Substitutions in a minibinder against a halobacterial phosphoesterase

The starting design is an 82-residue minibinder that lays two helices across surface loops of a phosphoesterase from Halobacteria. All structures and binding outcomes here are computed predictions, not measurements.

Target sequence, possibly a single domain: MELAIISDTHVPGRASGLPDWVRERVEAADYVVHAGDFETPSVVDQVRSLAGGSFTGVRGNIDGTDIDLPEVATVECDGVEFVVTHGTGDRIGYEDRVAAAVKEHGRPDAVGIAGHTHEAMDEVHDGVRLLNPGSATGADPATETTMMTATIADGDIDVTLHREDGW

Starting design: HLRNLNPEERRELDRLIRNYEFLARNFVRDQTEYLRGYRRARESGRMSEEELEAYLRWIEGQYEDGVDPLRESMRRILAVIR

Predicted structure:
Amino acid sequence: MELAIISDTHVPGRASGLPDWVRERVEAADYVVHAGDFETPSVVDQVRSLAGGSFTGVRGNIDGTDIDLPEVATVECDGVEFVVTHGTGDRIGYEDRVAAAVKEHGRPDAVGIAGHTHEAMDEVHDGVRLLNPGSATGADPATETTMMTATIADGDIDVTLHREDGW
Amino acid sequence: HLRNLNPEERRELDRLIRNYEFLARNFVRDQTEYLRGYRRARESGRMSEEELEAYLRWIEGQYEDGVDPLRESMRRILAVIR
């Protein structure tokens, strides 16, 4: 199973739309996770449509009351449980905050997916693996557009970070 | 004289104002927290000048993120009133 992981798209305020290479990977994936900061409800609908309805999204700190998404979600893919949360708050304490949310909402081996910082991350904090795909549109302070894909089989997960090569 | 709003327009305006208030409250709370966090980090002496500059750049990015939805929310309110 292939999972596409994106976050912090900020359309239309920070970007006119998803880059073509991001759209192609989202369309090709079996399931799509978006870790928040869509900005508008129409972007939520666009990502859900690209995913063919195989989609989990959470609200981020800039998502208004007309974005009807939860603050935390769980999804299971081929024996791996993911806890998805934006990670809203100060940069200091971010990893602890996300790891705590994973422990509260998931089983002991759940993997966390978050956004907010616009910085790609695949690290272990307090015994929890945390994934942050960065900004799919390159919103500041990100210096490039990034996303992740995960290949999942029989409880094993292989994560790849993708970035737009400006060269 | 401002024009009278029909009941549907009044409900839409109320919804838009609540959305604006929600975004504004979160923005002020978050930016205030970040600036105080920056001050504590600077005063601690534990961060290099490069790390403090990266932190400040991150705070500026959060500010830019929060301003755009507020602008758009205000435009939607004014579109109903006019």
């Amino acid at each position: 199973m292939e999972l596409a992981i994106i976050s912090d798209t900020h359309v239309p305020g920070r970007a006119s739309g998803l880059p073509d290479w991001v759209r192609e990977r989202v369309e090709a994936a079996d399931y799509v996770v978006h870790a928040g900061d869509f900005e508008t409800p129409s972007v939520v609908d666009q990502v859900r449509s690209l995913a063919g309805g195989s989609f989990t999204g959470v609200r981020g700190n800039i998502d208004g009351t007309d974005i009807d998404l939860p603050e935390v979600a769980t999804v299971e893919c081929d024996g791996v449980e993911f806890v998805v949360t934006h990670g809203t708050g100060d940069r200091i304490g971010y990893e602890d905050r996300v790891a705590a949310a994973v422990k509260e909402h998931g089983r002991p081996d759940a993997v966390g997916i978050a956004g907010h910082t616009h910085e790609a991350m695949d690290e272990v904090h307090d015994g929890v693996r945390l994934l942050n795909p960065g900004s799919a549109t390159g919103a500041d302070p990100a210096t490039e557009t990034t996303m992740m894909t995960a290949t999942i089989a029989d409880g094993d997960i292989d994560v790849t970070l993708h970035r737009e090569d400006g060269w | 004289h401002l024009r009278n709003l029909n009941p549907e327009e009044r409900r839409e305006l109320d919804r838009l104002i609540r959305n604006y208030e929600f975004l504004a409250r979160n923005f002020v709370r978050d930016q205030t927290e970040y600036l105080r966090g920056y001050r504590r980090a600077r005063e601690s002496g534990r961060m290099s000048e490069e790390e403090l500059e990266a932190y400040l750049r991150w705070i500026e990015g959060q500010y830019e993120d929060g301003v755009d939805p507020l602008r758009e929310s205000m435009r939607r309110i004014l579109a109903v009133i006019r």

On binder helix 1, Asn19, Phe22 and Leu23 cover target Gly64 and Thr65, while Tyr34 meets target Gly89 and Asp90. On helix 2, Tyr55 hydrogen-bonds to target Asp90, Trp58 rests against target Asp90, Arg91 and His116, and Gln62 bonds to the backbone of that histidine. Binder Asp65 and Arg76 form salt bridges with target Arg14 and Asp66, respectively.

Each step modifies the incumbent, the best design so far. Residues belong to the binder unless marked as the target's.

Step 1. What Phe22Leu, Tyr34Phe, Gly37Leu and Glu64His produce is much weaker predicted binding, and the incumbent stays. The variant cannot be placed reliably. Phe34 lacks the hydroxyl that presumably bonds Tyr34 to the backbone of target Gly89, and Leu37 adds bulk beside target Asp90, but neither effect is isolated.

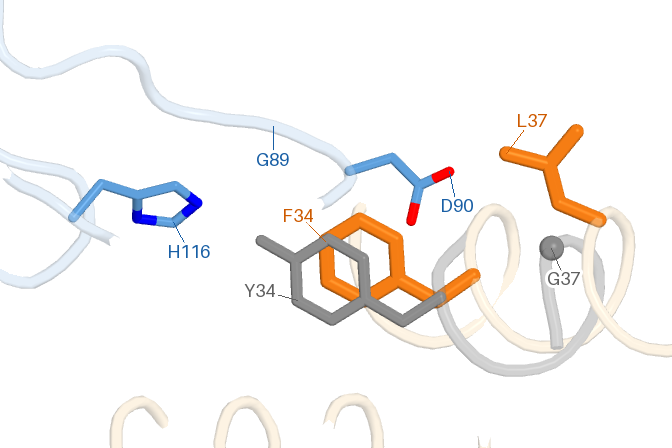
Tyr34Phe and Gly37Leu near target Gly89, Asp90 and His116, with old side chains gray, new ones orange and target residues blue. Throughout, dashed lines are the polar contacts of just the one model drawn; some don't hold up in repeat predictions, and the text doesn't count them.

Step 2. My read on Asp68Gln with Glu72Tyr is a probable gain in predicted affinity. Gln68 keeps the packing against target Gly13, and Tyr72 reaches target Pro12, whereas Glu72 has no lasting contact. Aromatic rings pack well against proline, which may explain the gain. Both substitutions enter the incumbent.

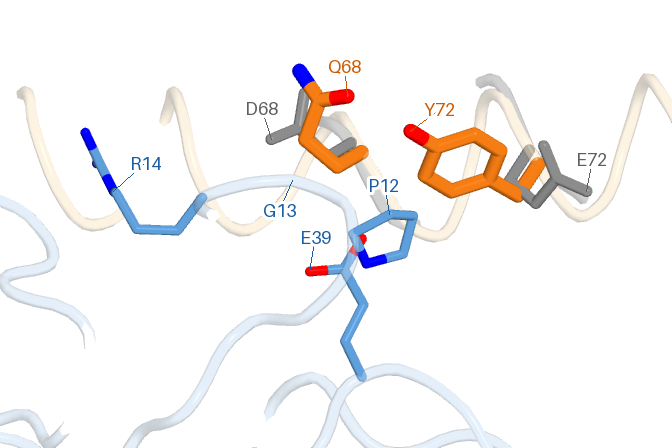
Asp68Gln and Glu72Tyr with target Pro12, Gly13, Arg14 and Glu39.

Step 3. With Phe22Arg, Gly37Pro, Asp65Gly and Arg76Asn, the modelled complex seems far more loosely bound. The salt bridges to target Arg14 and Asp66 disappear, although Gly65 makes a backbone hydrogen bond to the former. Arg22 only grazes target Ile62, and Pro37, a likely helix breaker, sits against target Asp90. The binder shifts, and Asn19 and Leu23 let go of target Thr65 and Gly64. New contacts, such as Asp30 to target Asn61, apparently do not compensate.

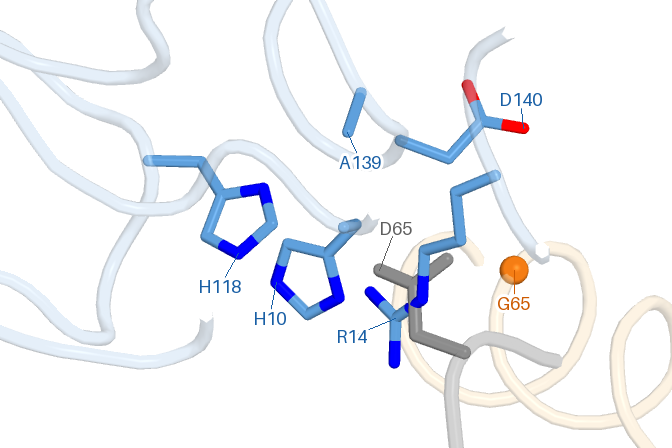
Asp65Gly with target His10, Arg14, His118 and Asp140.

Step 4. The change is Trp58Gln with Asp65Tyr, and the computed verdict is strongly destabilizing for binding. No dependable pose emerges. Glutamine probably cannot replace the broad ring that lies against target Asp90, Arg91, His116 and Pro141, and tyrosine has no charge to pair with target Arg14.

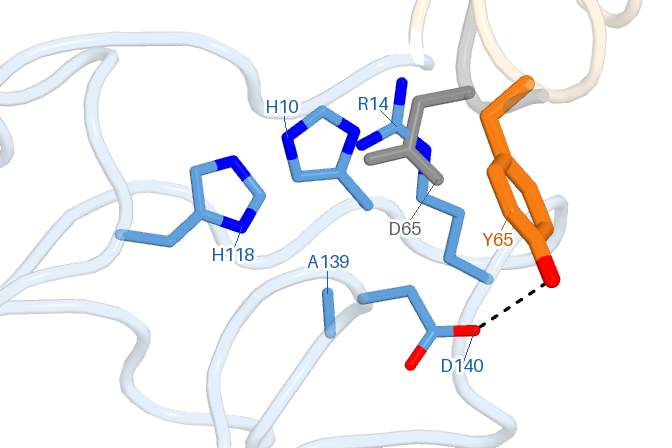
Asp65Tyr with target His10, Arg14, His118 and Asp140.

Step 5. Leu56Arg and Pro69Ala produce tighter predicted binding, and both are carried forward. Position 56 makes no regular target contact before or after, and Ala69 only brushes target Glu39 and Ile62, where proline packs more closely. Elsewhere, Leu23 gains packing against target Ile62 and Gln62 gains a hydrogen bond to target Asn61. Removing a proline from within helix 2 may let the binder settle better.

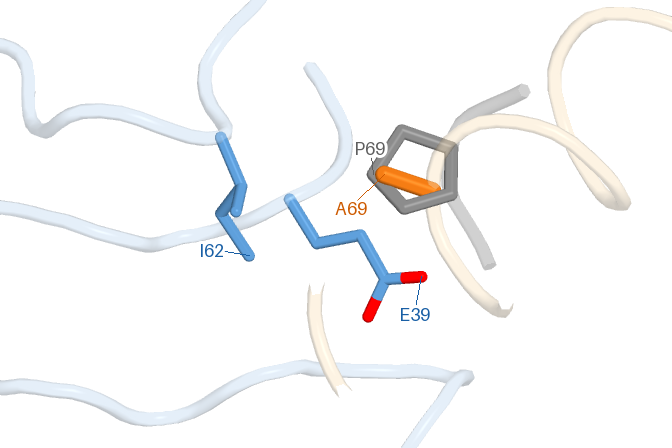
Pro69Ala with target Glu39 and Ile62.

Step 6. I read Trp58Thr, Gly61Glu, Glu64Asp and Asp65Gln as a large loss in predicted affinity. The binder's placement becomes uncertain. Removing the Trp58 ring and the Asp65 charge are plausible causes, and Glu61 also introduces an acid near target Asp140.

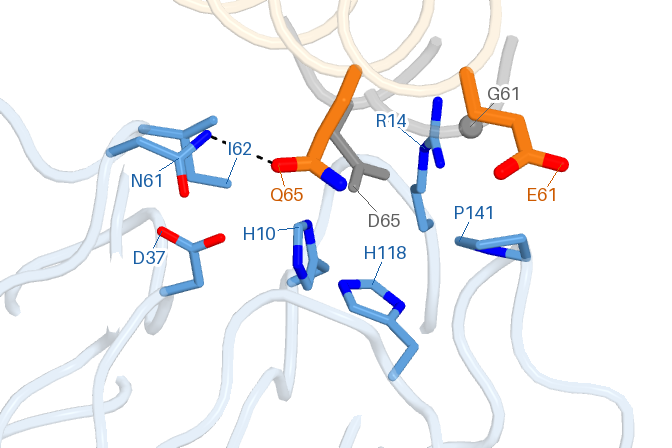
Asp65Gln and Gly61Glu with target His10, Arg14, His118 and Pro141.

Step 7. With Leu23Tyr and Trp58Gln, the complex seems much more loosely bound in the prediction, with no settled arrangement. Asp65 is intact this time, so keeping it is not enough. The loss may come from the missing tryptophan, from a tyrosine too large for the place Leu23 occupies against target Ile62 and Gly64, or from both.

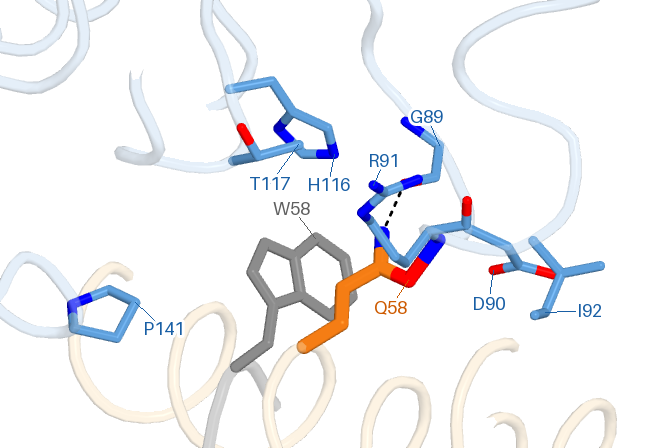
Trp58Gln with target Asp90, Arg91, His116, Thr117 and Pro141.

Step 8. This variant carries Leu23His and Trp58Lys, which together are predicted to be strongly destabilizing for binding. Again there is no trustworthy pose. Both packing residues become more polar, and lysine, though long, offers no flat face to the target surface around His116 and Pro141.

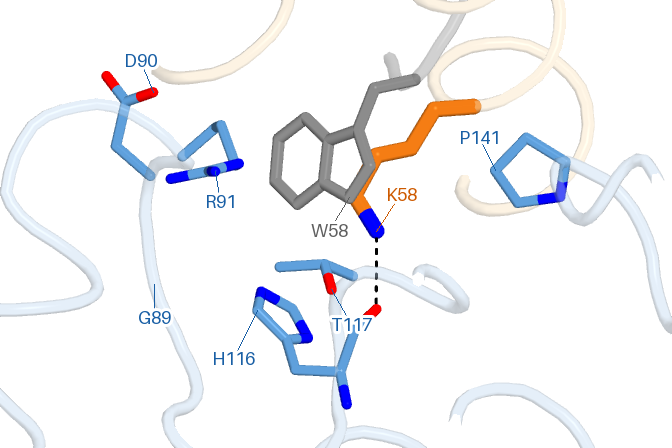
Trp58Lys with target Asp90, Arg91, His116, Thr117 and Pro141.

Step 9. What Leu16Asp, Tyr20Phe, Gly61Ala and Glu64Trp produce is tighter computed binding, and all four join the incumbent. Where Gly61 hardly reaches the target, Ala61 packs against target Asp140 and hydrogen-bonds through its backbone to target Arg14. Trp64 turns a glancing contact with that arginine into packing, possibly a cation–π interaction. Positions 16 and 20 stay off the interface, so 61 and 64 are the likelier contributors.

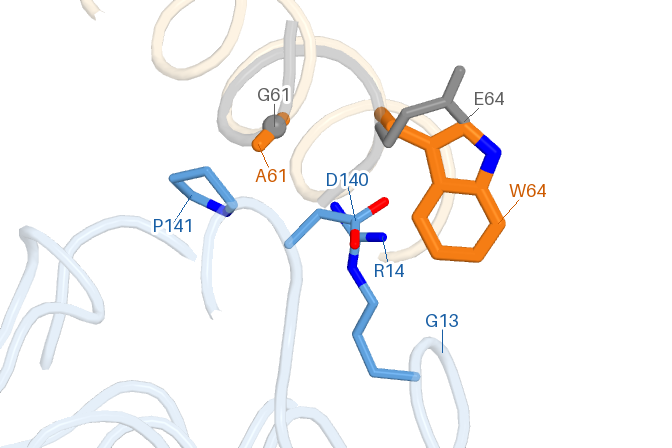
Gly61Ala and Glu64Trp with target Gly13, Arg14, Asp140 and Pro141.

Step 10. My read on Asn19His, Tyr34Lys, Trp64Asp and Gly66Ile is a steep drop in expected affinity. The substitutions replace the side chains that bond to target Thr65 and Gly89, remove the ring from target Arg14, and add bulk beside target Ile62. Without a reliable pose, I cannot tell which matters most.

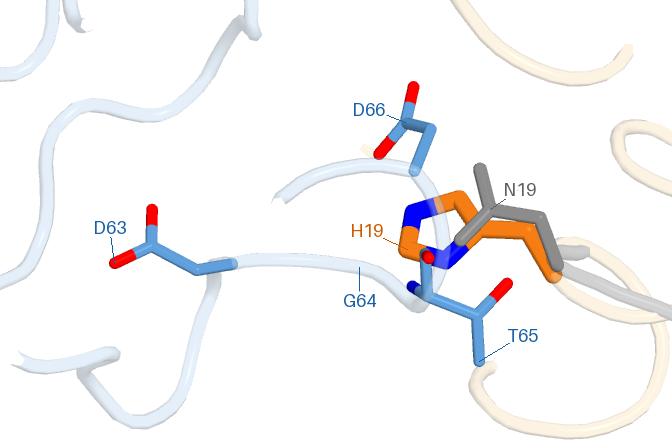
Asn19His, with the variant laid onto the earlier design's pose, beside target Asp63, Gly64, Thr65 and Asp66.

Step 11. With Ala61Ser and Trp64Glu, the modelled complex seems more loosely bound. Ser61 keeps the contacts of alanine, while Glu64 only skims target Arg14. The lost packing is the likelier cause, suggesting that a ring serves better here than an opposite charge, though serine may contribute.

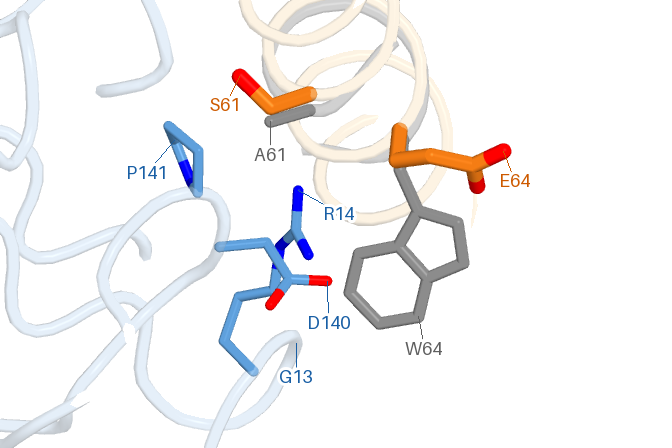
Ala61Ser and Trp64Glu with target Gly13, Arg14, Asp140 and Pro141.

Step 12. The change is Arg15Asn with Asp65Gln, and the predicted verdict is strongly destabilizing for binding. Asn15 picks up only a faint contact with target Thr65. Gln65 still lies against target His10 but trades the salt bridge with target Arg14 for a hydrogen bond to the backbone of target Asp140. Ala61 also loses its bond to that arginine, and Trp58 leaves target Thr117. The Asp65 charge may help hold this whole region in place.

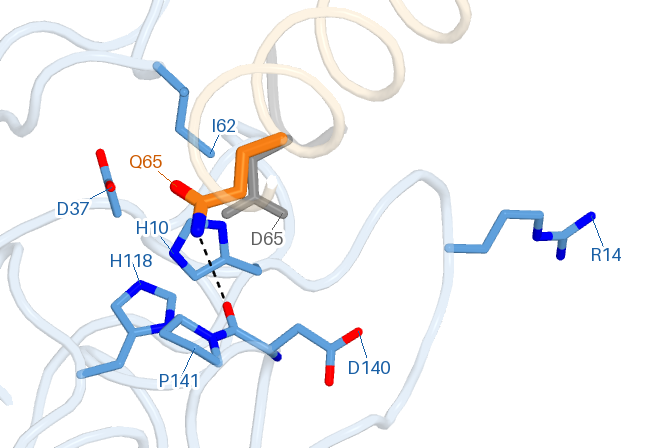
Asp65Gln with target His10, Arg14, His118 and Asp140.

Step 13. Glu33Arg and Ala61Ser produce weaker predicted binding. Arg33 removes a like-charge approach to target Asp90, though it scarcely touches that residue, and Ser61 adds a hydrogen bond to the backbone of target Asp140. Both look favorable, so the contacts do not explain the result. Serine's lower helix propensity is one possibility shared with step 11.

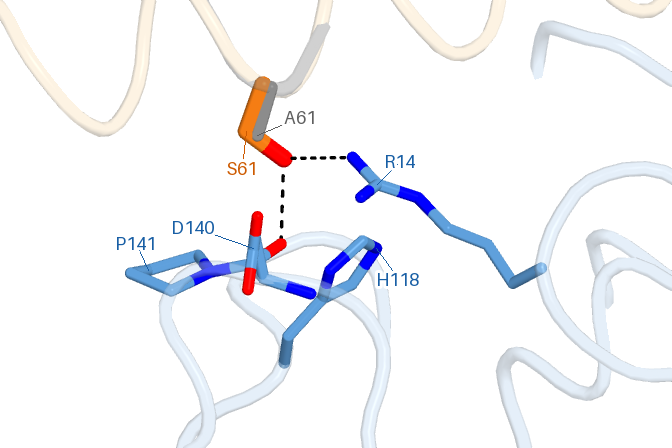
Ala61Ser with target Arg14, His118, Asp140 and Pro141.

Step 14. I read Phe22Ala, Tyr55Arg, Trp58Thr and Ala69Leu as a large loss in computed affinity. The variant finds no convincing position. It gives up the aromatic cover over target Gly64 and Thr65 and over target Asp90 to Ile92, which probably undermines both patches at once. The effect of Leu69 cannot be separated.

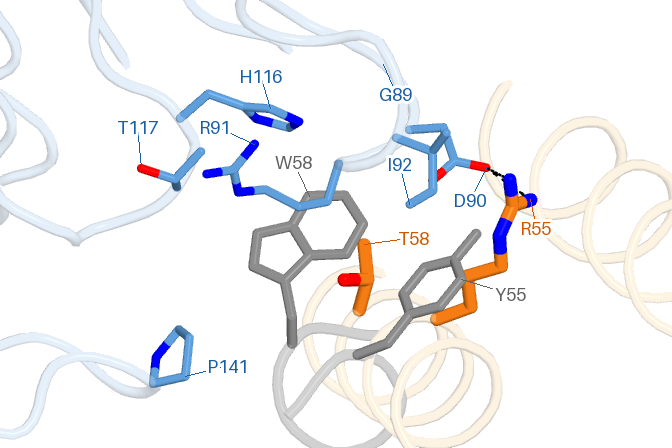
Trp58Thr and Tyr55Arg with target Asp90, Arg91, Ile92, His116 and Pro141.

Step 15. With Phe22Val and Tyr55Lys, the predicted complex seems far more loosely bound, and its pose is unresolved even with Trp58 present. Valine has less reach than phenylalanine toward target Gly64 and Thr65. Lysine could in principle pair with target Asp90, but may be a poor replacement for a tyrosine that both bonds to it and packs along target Arg91 and Ile92.

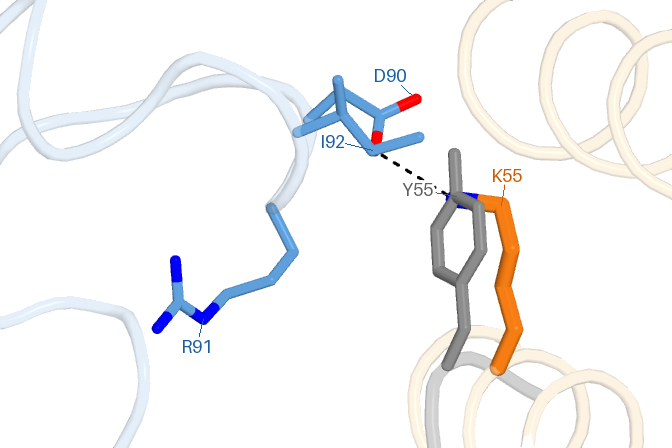
Tyr55Lys with target Asp90, Arg91 and Ile92.

Step 16. For Arg18Asp with Met47Asn, the computed verdict is strongly destabilizing for binding. Met47, in the binder's loop, rests on target Ile92, and the shorter, polar asparagine loses that contact. Trp58 also loses target Thr117, and Gln62 its bond to the backbone of target His116. Methionine may steady this end of the interface. Position 18 has no steady contact in either form, but its charge reversal could act indirectly.

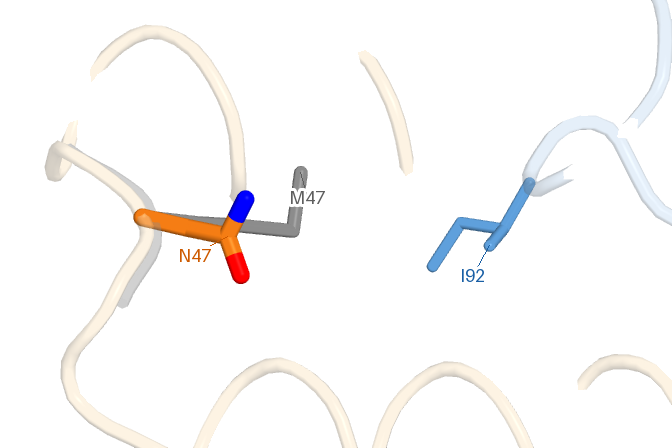
Met47Asn with target Ile92.

Step 17. What Gln62Leu and Asp65Leu produce is weaker modelled binding. Leu62 cannot make the glutamine's hydrogen bonds to target Asn61 and His116, and Leu65 keeps the packing against target His10 without the salt bridge. Ala61 gains target Pro141, but Tyr34, Tyr55 and Trp58 all give up some contact. This part of the target appears to prefer polar partners.

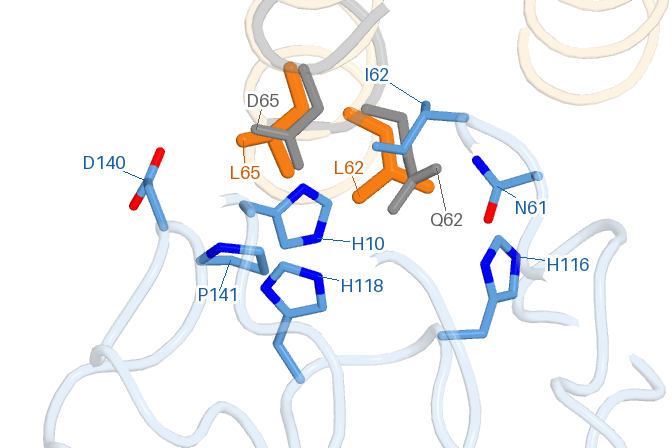
Asp65Leu and Gln62Leu with target His10, Asn61, His116 and Pro141.

Step 18. My read on Arg15Leu with Asp65Leu is a probable loss in predicted affinity. Position 15 stays clear of the target, and Leu65 again keeps target His10 but loses the salt bridge. Ala61 gains target Pro141 and loses its bond to target Arg14. Gln62, although unchanged, loses its bonds to target Asn61 and His116, which again suggests that Asp65 supports its neighbors.

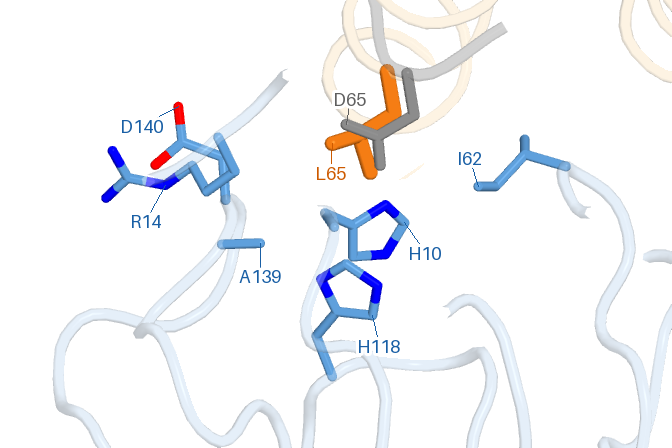
Asp65Leu with target His10, Arg14, His118 and Asp140.

The best design overall is the incumbent from step 9, carrying Leu16Asp, Tyr20Phe, Leu56Arg, Gly61Ala, Glu64Trp, Asp68Gln, Pro69Ala and Glu72Tyr. It is predicted to bind far better than the start, and its interface is modelled with confidence. In this complex, Tyr72 lies against target Thr40 rather than target Pro12.

Final design: HLRNLNPEERRELDRDIRNFEFLARNFVRDQTEYLRGYRRARESGRMSEEELEAYRRWIEAQYWDGVQALRYSMRRILAVIR

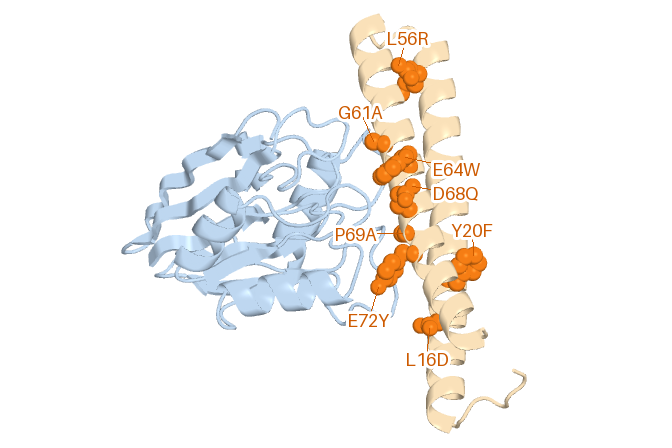
The whole final complex, with the target pale blue, the binder pale orange and side chains that differ from the start as orange spheres.

The predictions favor aromatic and hydrophobic packing around a polar center, although every step combines substitutions and individual roles remain inferences. Trp58 spans the target loops bearing Asp90, His116 and Pro141, supported by Tyr34 at target Gly89 and by Tyr55 and Met47 at target Ile92. Phe22 and Leu23 supply nonpolar cover around target Gly64, beside the hydrogen bonds of Asn19. In the center, the favored side chains are an amide at 62 for target Asn61 and His116, and a carboxylate at 65 for target Arg14.

Predicted gains accompany small, helix-friendly alanines at 61 and 69 and aromatic rings at 64 and 72. The predictions disfavor variants that trade the rings at 22, 55, 58 or 64 for smaller or charged side chains, put serine at 61, or make 47 polar. They also argue for keeping the charge at 65, since every variant without it fares worse, even when the packing against target His10 survives.